Nanobody substitutions against a TsaA-like domain-containing protein

The starting design was a 115-residue nanobody (VHH), modelled against a TsaA-like domain-containing protein, where it sat mainly on β-strands and reached into the neighbouring loops. All structures, and every gain, loss or lack of change described here, were estimated by computation and not measured. Numbering is sequential along each chain and follows no antibody scheme.

Target sequence: MEINPIGTAYKKESSDIMKIEIRQDYAEGLEGIDSLKEIVILYWMHELGKKERKKLKVHPRGDPTRPLAGVFTLRSPLRPNPIGVTKVRLVGREENSLFVEGLDAFDESPVVDIKKA

Starting nanobody sequence: EVQLVESGGGLVQTGDSLRLSCAASGSSSILLIMAWFRQAPGKQRELVARVYLNGHTEYADFAKVRFTISRDTAKQTVYLQMSSLRPEDTAVYYCAVQDLTDTYWGQGTQVTVSS

Predicted structure:
């Protein structure tokens, strides 16, 4: 099974808006997107190493006073496949770039997919 | 450096209409969001409405029925059409524009609604 990133999310410091650059190979998939108010971004939380991805129980929110919980009961990036899923407001489009508000990805996060909200 | 010029405020009576305008100049980056905020004496600044580059709008609850925001992207200008004005709409109205990096604020225009 293989997942092909369709683009990359970029964040400027202190900005609430992120820019998603879509690869030219996938640009036709953006047809009609400007009419959408909200979209769902699927992205890879790429800053984890392989050892962190083997953990199956963590403290929620990184708070050691909380009991350990299974990662599938949480939205923690500490999981086997660290796929983020976030509903965002679509602010606008410029060529192959989308501008979105509310994306919780780190700078340079690979974008895996975009879906209607 | 983005410069904002607001106009259209003034003294009006309850039930009147006003149209505020704000023209942005000097931007080297695309303006993604244009908005109006207001601040009444002794209160915190609050969102009135905003309009995105793609044309979608968002309104505060008090503004949904009586106010309309629009933008002219070619002129880099945002408008606020205010109808059925009430004394509680009395405030300084601020234009705000946002590119990918920064938010820029106008100096404000006074709107005073008398009974």
């Amino acid at each position: 099974m293989e997942i092909n990133p369709i683009g990359t999310a970029y964040k400027k410091e202190s900005s609430d808006i992120m820019k998603i650059e879509i690869r030219q190979d996938y640009a036709e998939g953006l047809e009609g997107i400007d009419s959408l108010k909200e979209i769902v971004i699927l992205y890879w939380m790429h800053e984890l190493g392989k050892k962190e991805r083997k953990k199956l129980k963590v403290h929620p929110r990184g708070d050691p006073t909380r009991p350990l919980a299974g990662v599938f009961t949480l939205r923690s990036p500490l999981r086997p496949n660290p796929i983020g899923v976030t509903k965002v407001r679509l602010v606008g489009r410029e060529e192959n770039s989308l501008f979105v508000e509310g994306l919780d990805a780190f700078d340079e996060s690979p974008v895996v997919d975009i879906k209607k909200a | 450096e983005v410069q904002l010029v607001e106009s259209g405020g003034g003294l009006v009576q309850t039930g009147d209409s006003l149209r505020l305008s704000c023209a942005a100049s000097g931007s080297s980056s695309i303006l993604l969001i244009m908005a109006w905020f207001r601040q009444a004496p002794g209160k915190q600044r609050e969102l009135v409405a905003r309009v995105y580059l793609n044309g979608h709008t968002e309104y505060a609850d008090f503004a949904k029925v009586r106010f309309t925001i629009s933008r002219d992207t070619a002129k880099q200008t945002v408008y606020l059409q205010m109808s059925s004005l009430r004394p509680e709409d009395t405030a300084v109205y601020y234009c705000a524009v946002q590119d990918l990096t920064d938010t820029y604020w106008g100096q404000g225009t006074q709107v005073t609604v008398s009974s």

In CDR1, Leu32 packed on the target's Ile17 and Phe99, and Ile33 on Ile17. In CDR2, Leu53 and Asn54 made backbone hydrogen bonds with target Val91, while Tyr52 lay on Arg89 and Val91. Nanobody Arg50 and Glu58 formed salt bridges with target Glu101 and Arg89, respectively, although Arg50 also came close to the like-charged Arg89. In CDR3, Leu100 rested on the target's Lys12, Ile17, Lys19 and Phe99. All substitutions were made in the nanobody, each time starting from the best design so far.

1. His56Asn with Thr101Ser was predicted to improve binding, and both were carried forward. Asn56 packed on target Lys37 as the histidine had. Ser101 still grazed target Lys12 but no longer reached Ser15. These small differences did not explain the gain or show which substitution produced it.

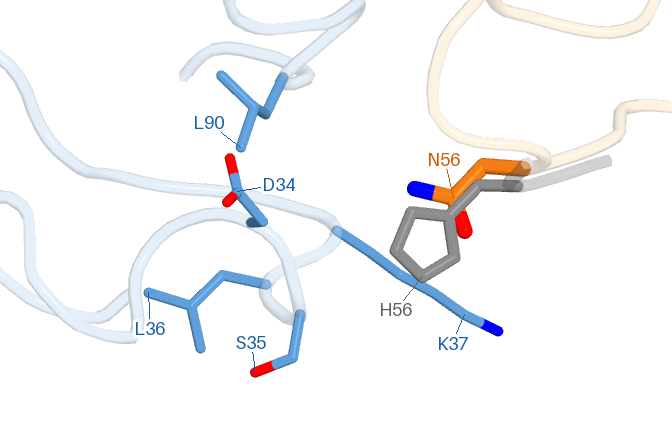
His56Asn near target Asp34, Lys37 and Leu90, with the old side chain in gray, the new one in orange and target residues in blue. Here and below, any dashes link polar atoms that lie close in one sampled model; a bond that most other predictions lack is treated as absent in the text.

2. Leu53Tyr with Asp99Trp was far inferior by the score and was dropped. Leu53 had bonded to the target's Val91 backbone and packed on Gly92, while Asp99 had only brushed Ile17. With aromatic rings at both positions, the nanobody could not be placed reliably. Bulk was a plausible cause, though either ring could have been responsible.

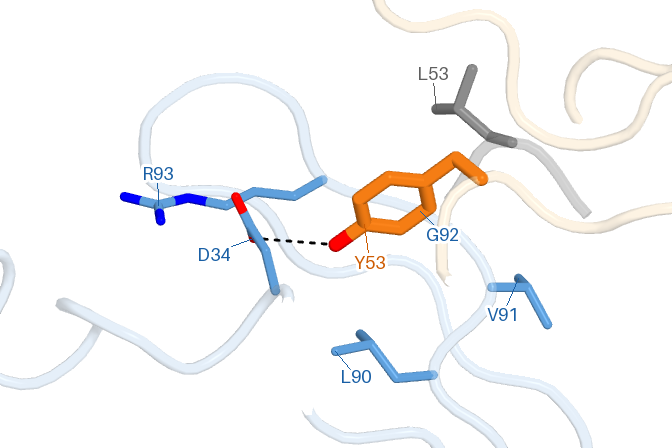
Leu53Tyr with target Leu90, Val91, Gly92 and Arg93.

3. Tyr52Leu was superior by the score and joined the best design so far. Leucine kept the packing on target Arg89 and Val91 but gave up the tyrosine's hydrogen bond to Glu101. The neighbouring Leu53 gained packing on Val91. A compact hydrophobic side chain may have let CDR2 settle more closely on the strand, outweighing the lost bond.

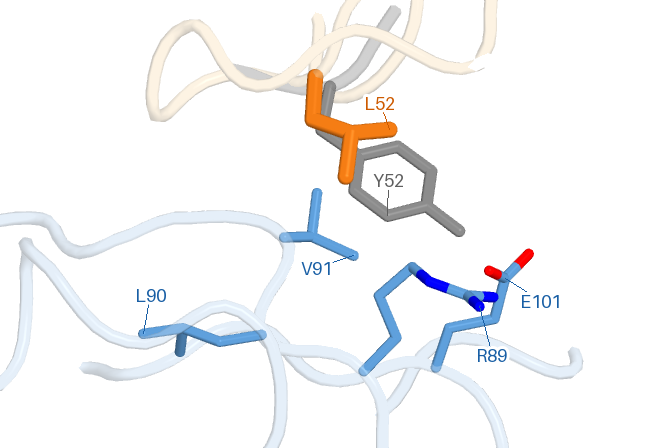
Tyr52Leu with target Arg89, Leu90, Val91 and Glu101.

4. Leu53Asp was predicted to impair binding severely and was not kept. Leu53 had by now been packing on target Val91, Gly92 and Phe99. Aspartate retained only Gly92 and lost the backbone hydrogen bond to Val91, although Leu32 picked up some packing there. A carboxylate is costly to strip of water, and it probably suited this hydrophobic patch poorly.

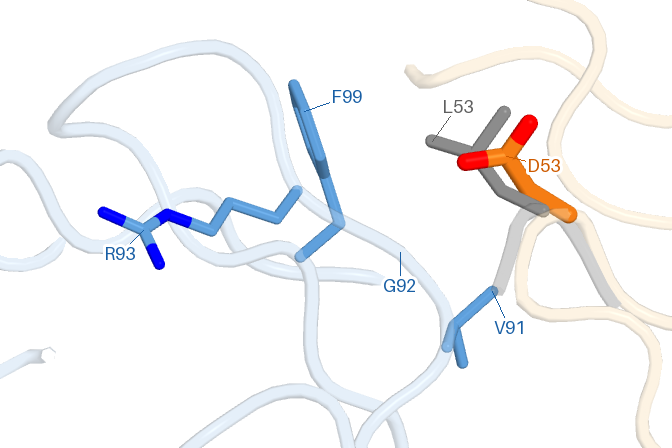
Leu53Asp with target Val91, Gly92, Arg93 and Phe99.

5. The variant carrying Arg50Met, Leu53Ile and Leu100Ser was far inferior by the score and was set aside. No dependable binding position emerged. Methionine could not make the salt bridge to target Glu101, isoleucine changed the branching beside Val91, and serine had little surface to lay on Ile17 and Phe99. Their separate costs remained unknown.

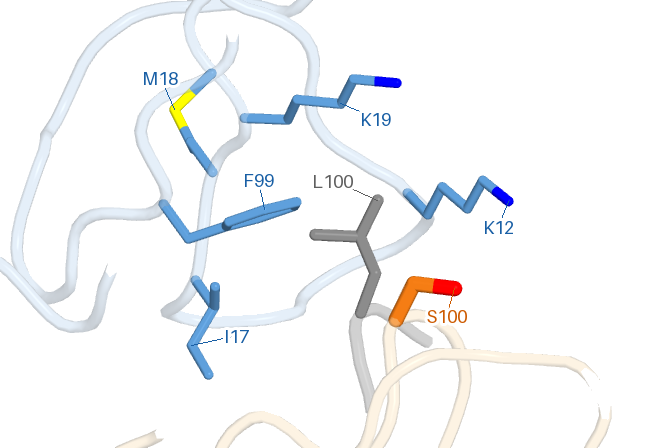
Leu100Ser, overlaid on the earlier design's pose, with target Lys12, Ile17, Lys19 and Phe99.

6. Together, Leu53Asn, Asn54Tyr and Leu100Phe were predicted to impair binding and were discarded. Phe100 extended the leucine's contacts to target Tyr10, Lys11 and Met18. However, Asn53 no longer packed on Val91 or Phe99, and Tyr54 reached Asp34 and Arg93 without the asparagine's hydrogen bonds to Leu90 and Val91. Nanobody Ile33, Leu52 and Asn56 also lost contacts. The broader CDR3 footprint apparently did not offset the looser CDR2.

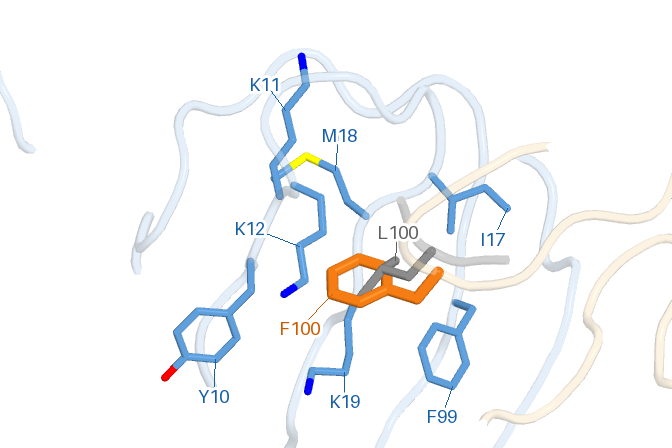
Leu100Phe with target Tyr10, Lys12, Ile17, Met18, Lys19 and Phe99.

7. Asp99Thr left predicted binding essentially unchanged and was not adopted from this variant. The aspartate had no persistent target contact, and threonine only skimmed Ser15 and Ile17. Nanobody Ile30 gained packing on target Glu94 and Phe99 without evident benefit. The negative charge at this peripheral position seemed dispensable.

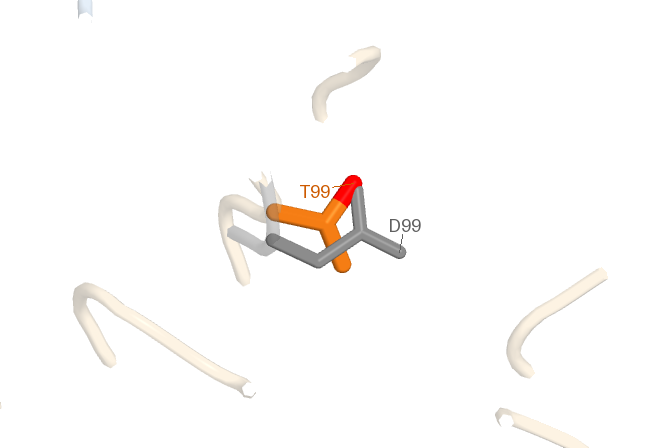
Asp99Thr, with no target residue close enough to be drawn.

8. Leu32Arg proved far inferior by the score, so leucine stayed. Leu32 had packed on target Ile17 and Phe99, whereas the arginine variant could not be positioned with confidence. A long, flexible side chain with a charged tip was probably a poor match for that hydrophobic surface.

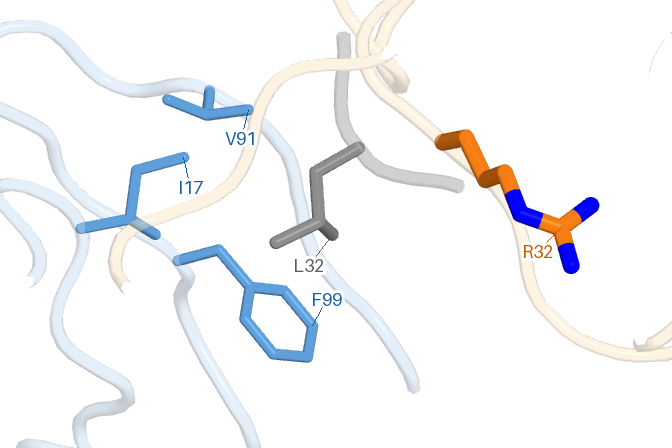
Leu32Arg, overlaid on the earlier design's pose, with target Ile17, Val91 and Phe99.

9. Combining Arg50Trp, Asn54Trp and Glu58Tyr was predicted to impair binding greatly, and none was retained. The modelled complex was too uncertain to interpret. The substitutions removed the charges that had paired with target Glu101 and Arg89, along with the small amide beside the Leu90 backbone. Aromatic bulk presumably could not replace this polar pairing.

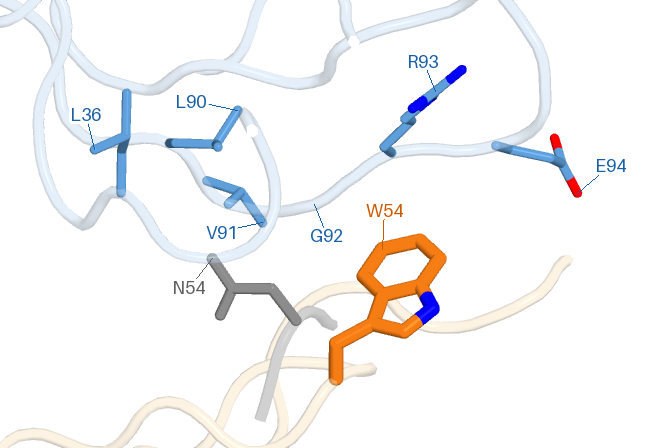
Asn54Trp, overlaid on the earlier design's pose, with target Leu90, Val91, Gly92 and Arg93.

10. Leu32Ile, Leu53Gln and Leu100Phe gave a variant that was inferior by the score and went no further. Ile32 added target Val91 to its contacts, and Phe100 again spread toward Tyr10 and Met18. Gln53 traded the Val91 backbone bond and hydrophobic packing for a hydrogen bond to the Arg93 backbone. Asn54, though unchanged, lost its bonds to Leu90 and Val91, and Leu52 left Arg89. Weaker pairing along the strand may have outweighed the added packing.

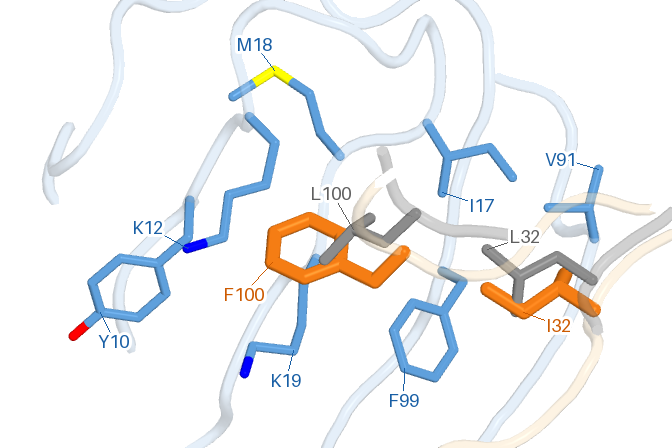
Leu100Phe and Leu32Ile with target Tyr10, Ile17, Met18, Val91 and Phe99.

11. With Glu58Arg and Leu100Asn, predicted binding was sharply impaired, and the pair was abandoned. The variant had no well-defined placement. Arginine put a positive charge where glutamate had paired with target Arg89, and asparagine put a polar group where leucine had covered Ile17 and Phe99. Either mismatch could have contributed.

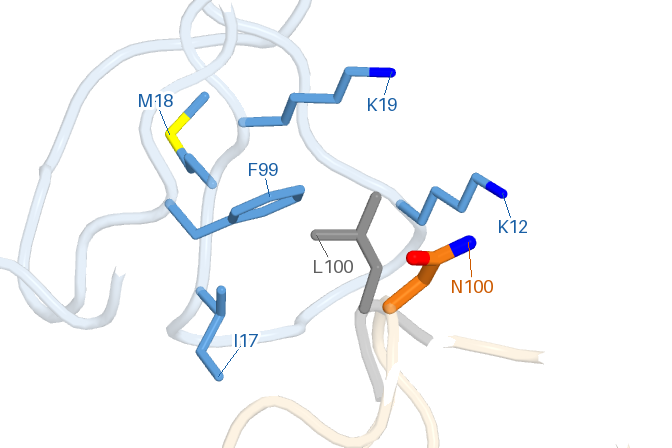
Leu100Asn, overlaid on the earlier design's pose, with target Lys12, Ile17, Lys19 and Phe99.

12. Ser101Arg with Asp102Asn was about level by the score, so the best design so far stood. Where serine had grazed target Lys12, Arg101 packed on it and made a backbone hydrogen bond to Ser14. It also brought two positive charges together, which may have cancelled the benefit. Position 102 had no lasting target contact before or after.

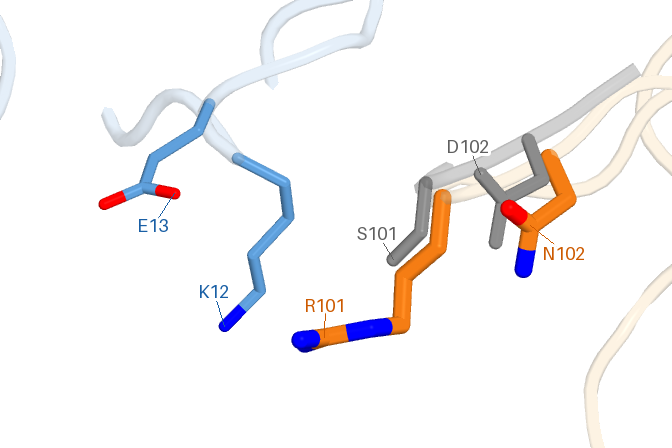
Ser101Arg and Asp102Asn with target Lys12 and Glu13.

13. Leu52Phe, Leu53Trp and Asn54Val were jointly far inferior by the score and were not carried forward. Phe52 kept the packing on target Arg89 and Val91, and the backbone bonds to Val91 survived. Trp53 bonded to the Arg93 backbone but no longer packed on Val91 or Phe99, and Val54 lacked the hydrogen bond to Leu90. Backbone pairing alone seemed insufficient without well-fitting side chains.

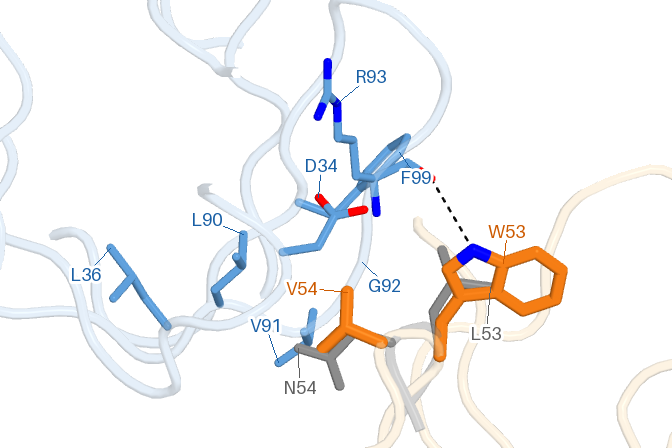
Asn54Val and Leu53Trp with target Leu90, Val91, Gly92, Arg93 and Phe99.

14. Leu32Met was predicted to impair binding substantially and was rejected. Although methionine is also hydrophobic, the leucine's packing on target Ile17 and Phe99 gave way to an uncertain placement. Together with the arginine result, this suggested that the site needed a compact, branched shape as well as nonpolar character.

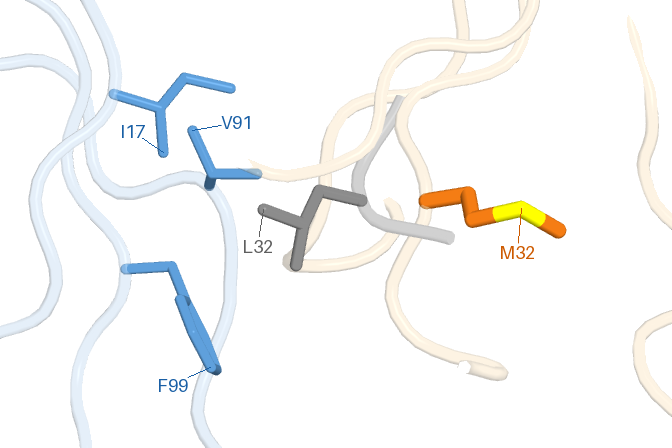
Leu32Met, overlaid on the earlier design's pose, with target Ile17, Val91 and Phe99.

15. Leu53Trp on its own was far inferior by the score, and leucine remained. No credible arrangement of the complex was found. The indole was probably too large for the space by target Val91, Gly92 and Phe99, in line with the earlier variants that carried an aromatic ring here.

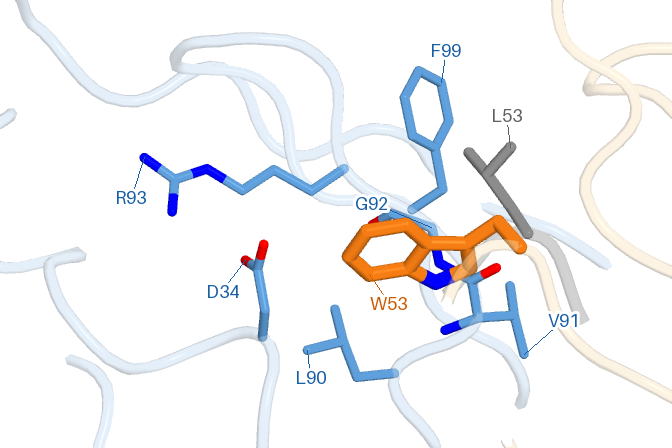
Leu53Trp with target Leu90, Val91, Gly92, Arg93 and Phe99.

16. Leu53Gln with Asp102His made no appreciable difference to predicted binding and was not taken up. This time Gln53 kept the backbone bond to target Val91 while adding a hydrogen bond to the Arg93 backbone. That may have compensated for its lost packing on Val91 and Phe99, as may the new contact of nanobody Ile30 with Phe99. His102, like the aspartate, made no steady contact.

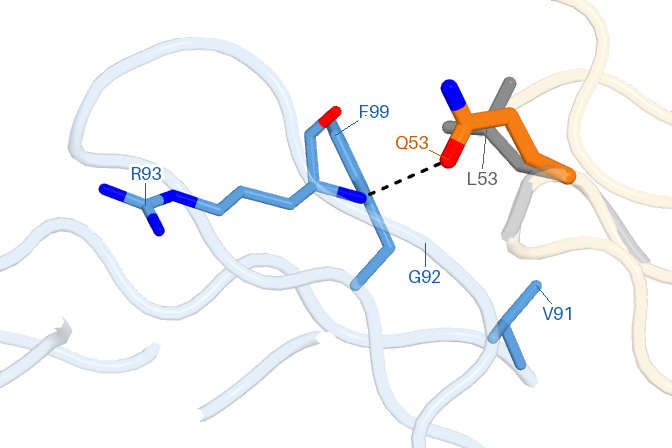
Leu53Gln with target Val91, Gly92, Arg93 and Phe99.

17. A large impairment of binding was predicted for Ile33Tyr, Leu52Glu and Asn54Tyr, which were all dropped. The nanobody had no trustworthy position on the target. Rings replaced the isoleucine that had packed on Ile17 and the asparagine that had bonded to Leu90, and a charge replaced the leucine over Val91. The individual effects could not be separated.

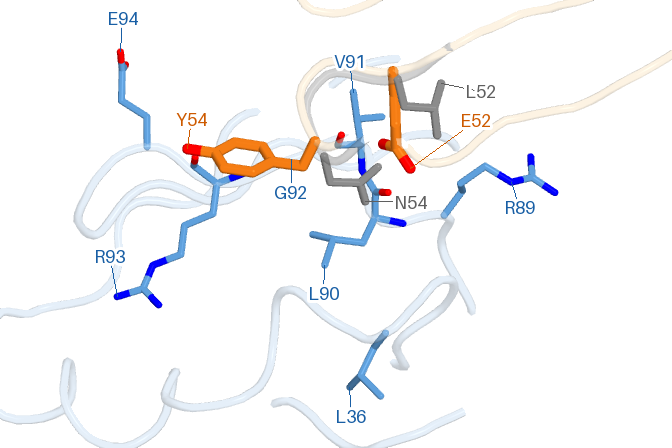
Asn54Tyr and Leu52Glu, overlaid on the earlier design's pose, with target Arg89, Leu90, Val91 and Gly92.

18. Gln98Thr, Asp99Thr and Asp102Gly were superior by the score as a set and became part of the best design so far. Thr98 touched target Ile17 more lightly than glutamine had, and Ile33 lost its packing there. Thr99 and Gly102 brushed the Ser15 loop, where the aspartates had made no steady contact. These contacts did not account for the gain, though smaller, uncharged residues may have eased the fit of CDR3. Asp99Thr had been neutral alone, so the other substitutions or the combination probably mattered.

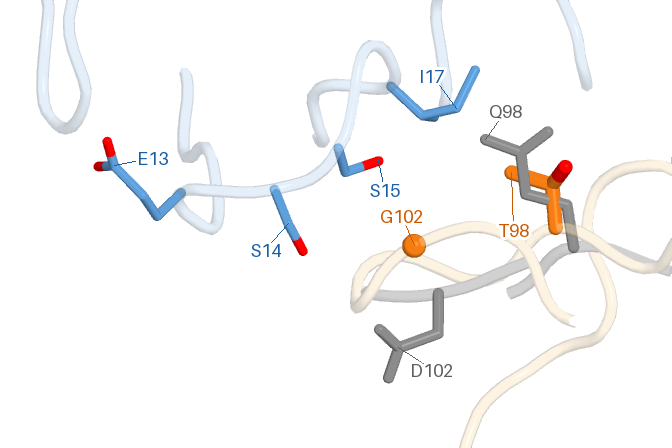
Gln98Thr and Asp102Gly with target Glu13, Ser14, Ser15 and Ile17.

19. Leu52Trp, Asn54Phe and Ser101Lys produced a variant far inferior by the score, and it was not kept. Its placement was unresolved. Large rings replaced the residues fitted against target Arg89, Leu90 and Val91, while lysine replaced a serine whose backbone had bonded to Ser14. Since arginine had been tolerated at position 101 in variant 12, crowding in CDR2 seemed the likelier cause.

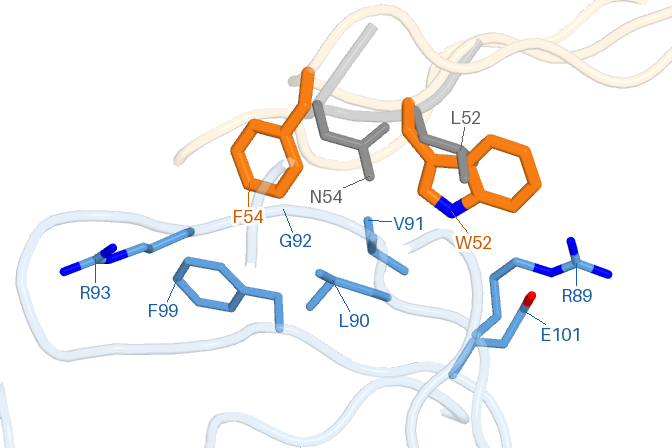
Asn54Phe and Leu52Trp, overlaid on the earlier design's pose, with target Arg89, Leu90, Val91 and Glu101.

The best design overall was variant 18, carrying Tyr52Leu, His56Asn, Gln98Thr, Asp99Thr, Thr101Ser and Asp102Gly. It was far superior to the starting design by the score, and its interface was predicted with moderate confidence.

Final nanobody sequence: EVQLVESGGGLVQTGDSLRLSCAASGSSSILLIMAWFRQAPGKQRELVARVLLNGNTEYADFAKVRFTISRDTAKQTVYLQMSSLRPEDTAVYYCAVTTLSGTYWGQGTQVTVSS

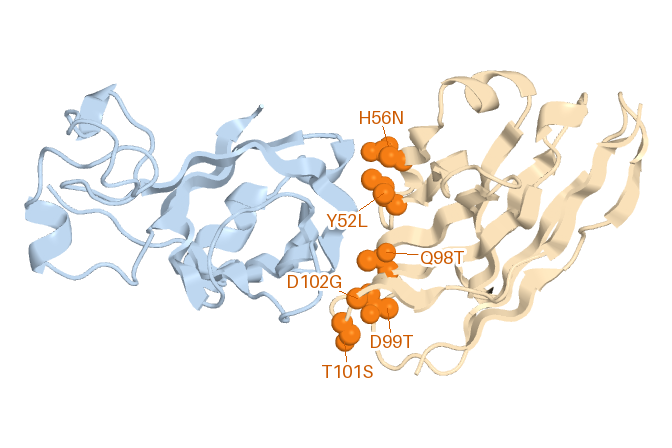
The whole final complex, with the target in pale blue, the nanobody in pale orange and the side chains that differ from the start as orange spheres.

For this target, the predictions favored compact hydrophobic side chains over the surface formed by Ile17, Val91 and Phe99, supplied by leucines at nanobody positions 32, 52, 53 and 100. They also favored keeping the backbones of positions 53 and 54 paired with target Val91, with Asn54 bonding to Leu90. Uncharged glutamine was tolerated at position 53 in a variant that preserved this pairing. The salt bridges from Arg50 to target Glu101 and from Glu58 to Arg89 persisted in the final design. Every variant that replaced Arg50, Asn54, Glu58 or Leu100 was inferior, although none tested those positions singly.

At the rim, the predictions favored small, neutral residues in CDR3 around Leu100, and Asn56 against target Lys37, in each case as part of a combination. They disfavored arginine or methionine at position 32, aspartate at 53, and large aromatic rings along positions 52 to 54. Extra contacts elsewhere brought no predicted benefit when the fit of CDR2 against the target strand was lost.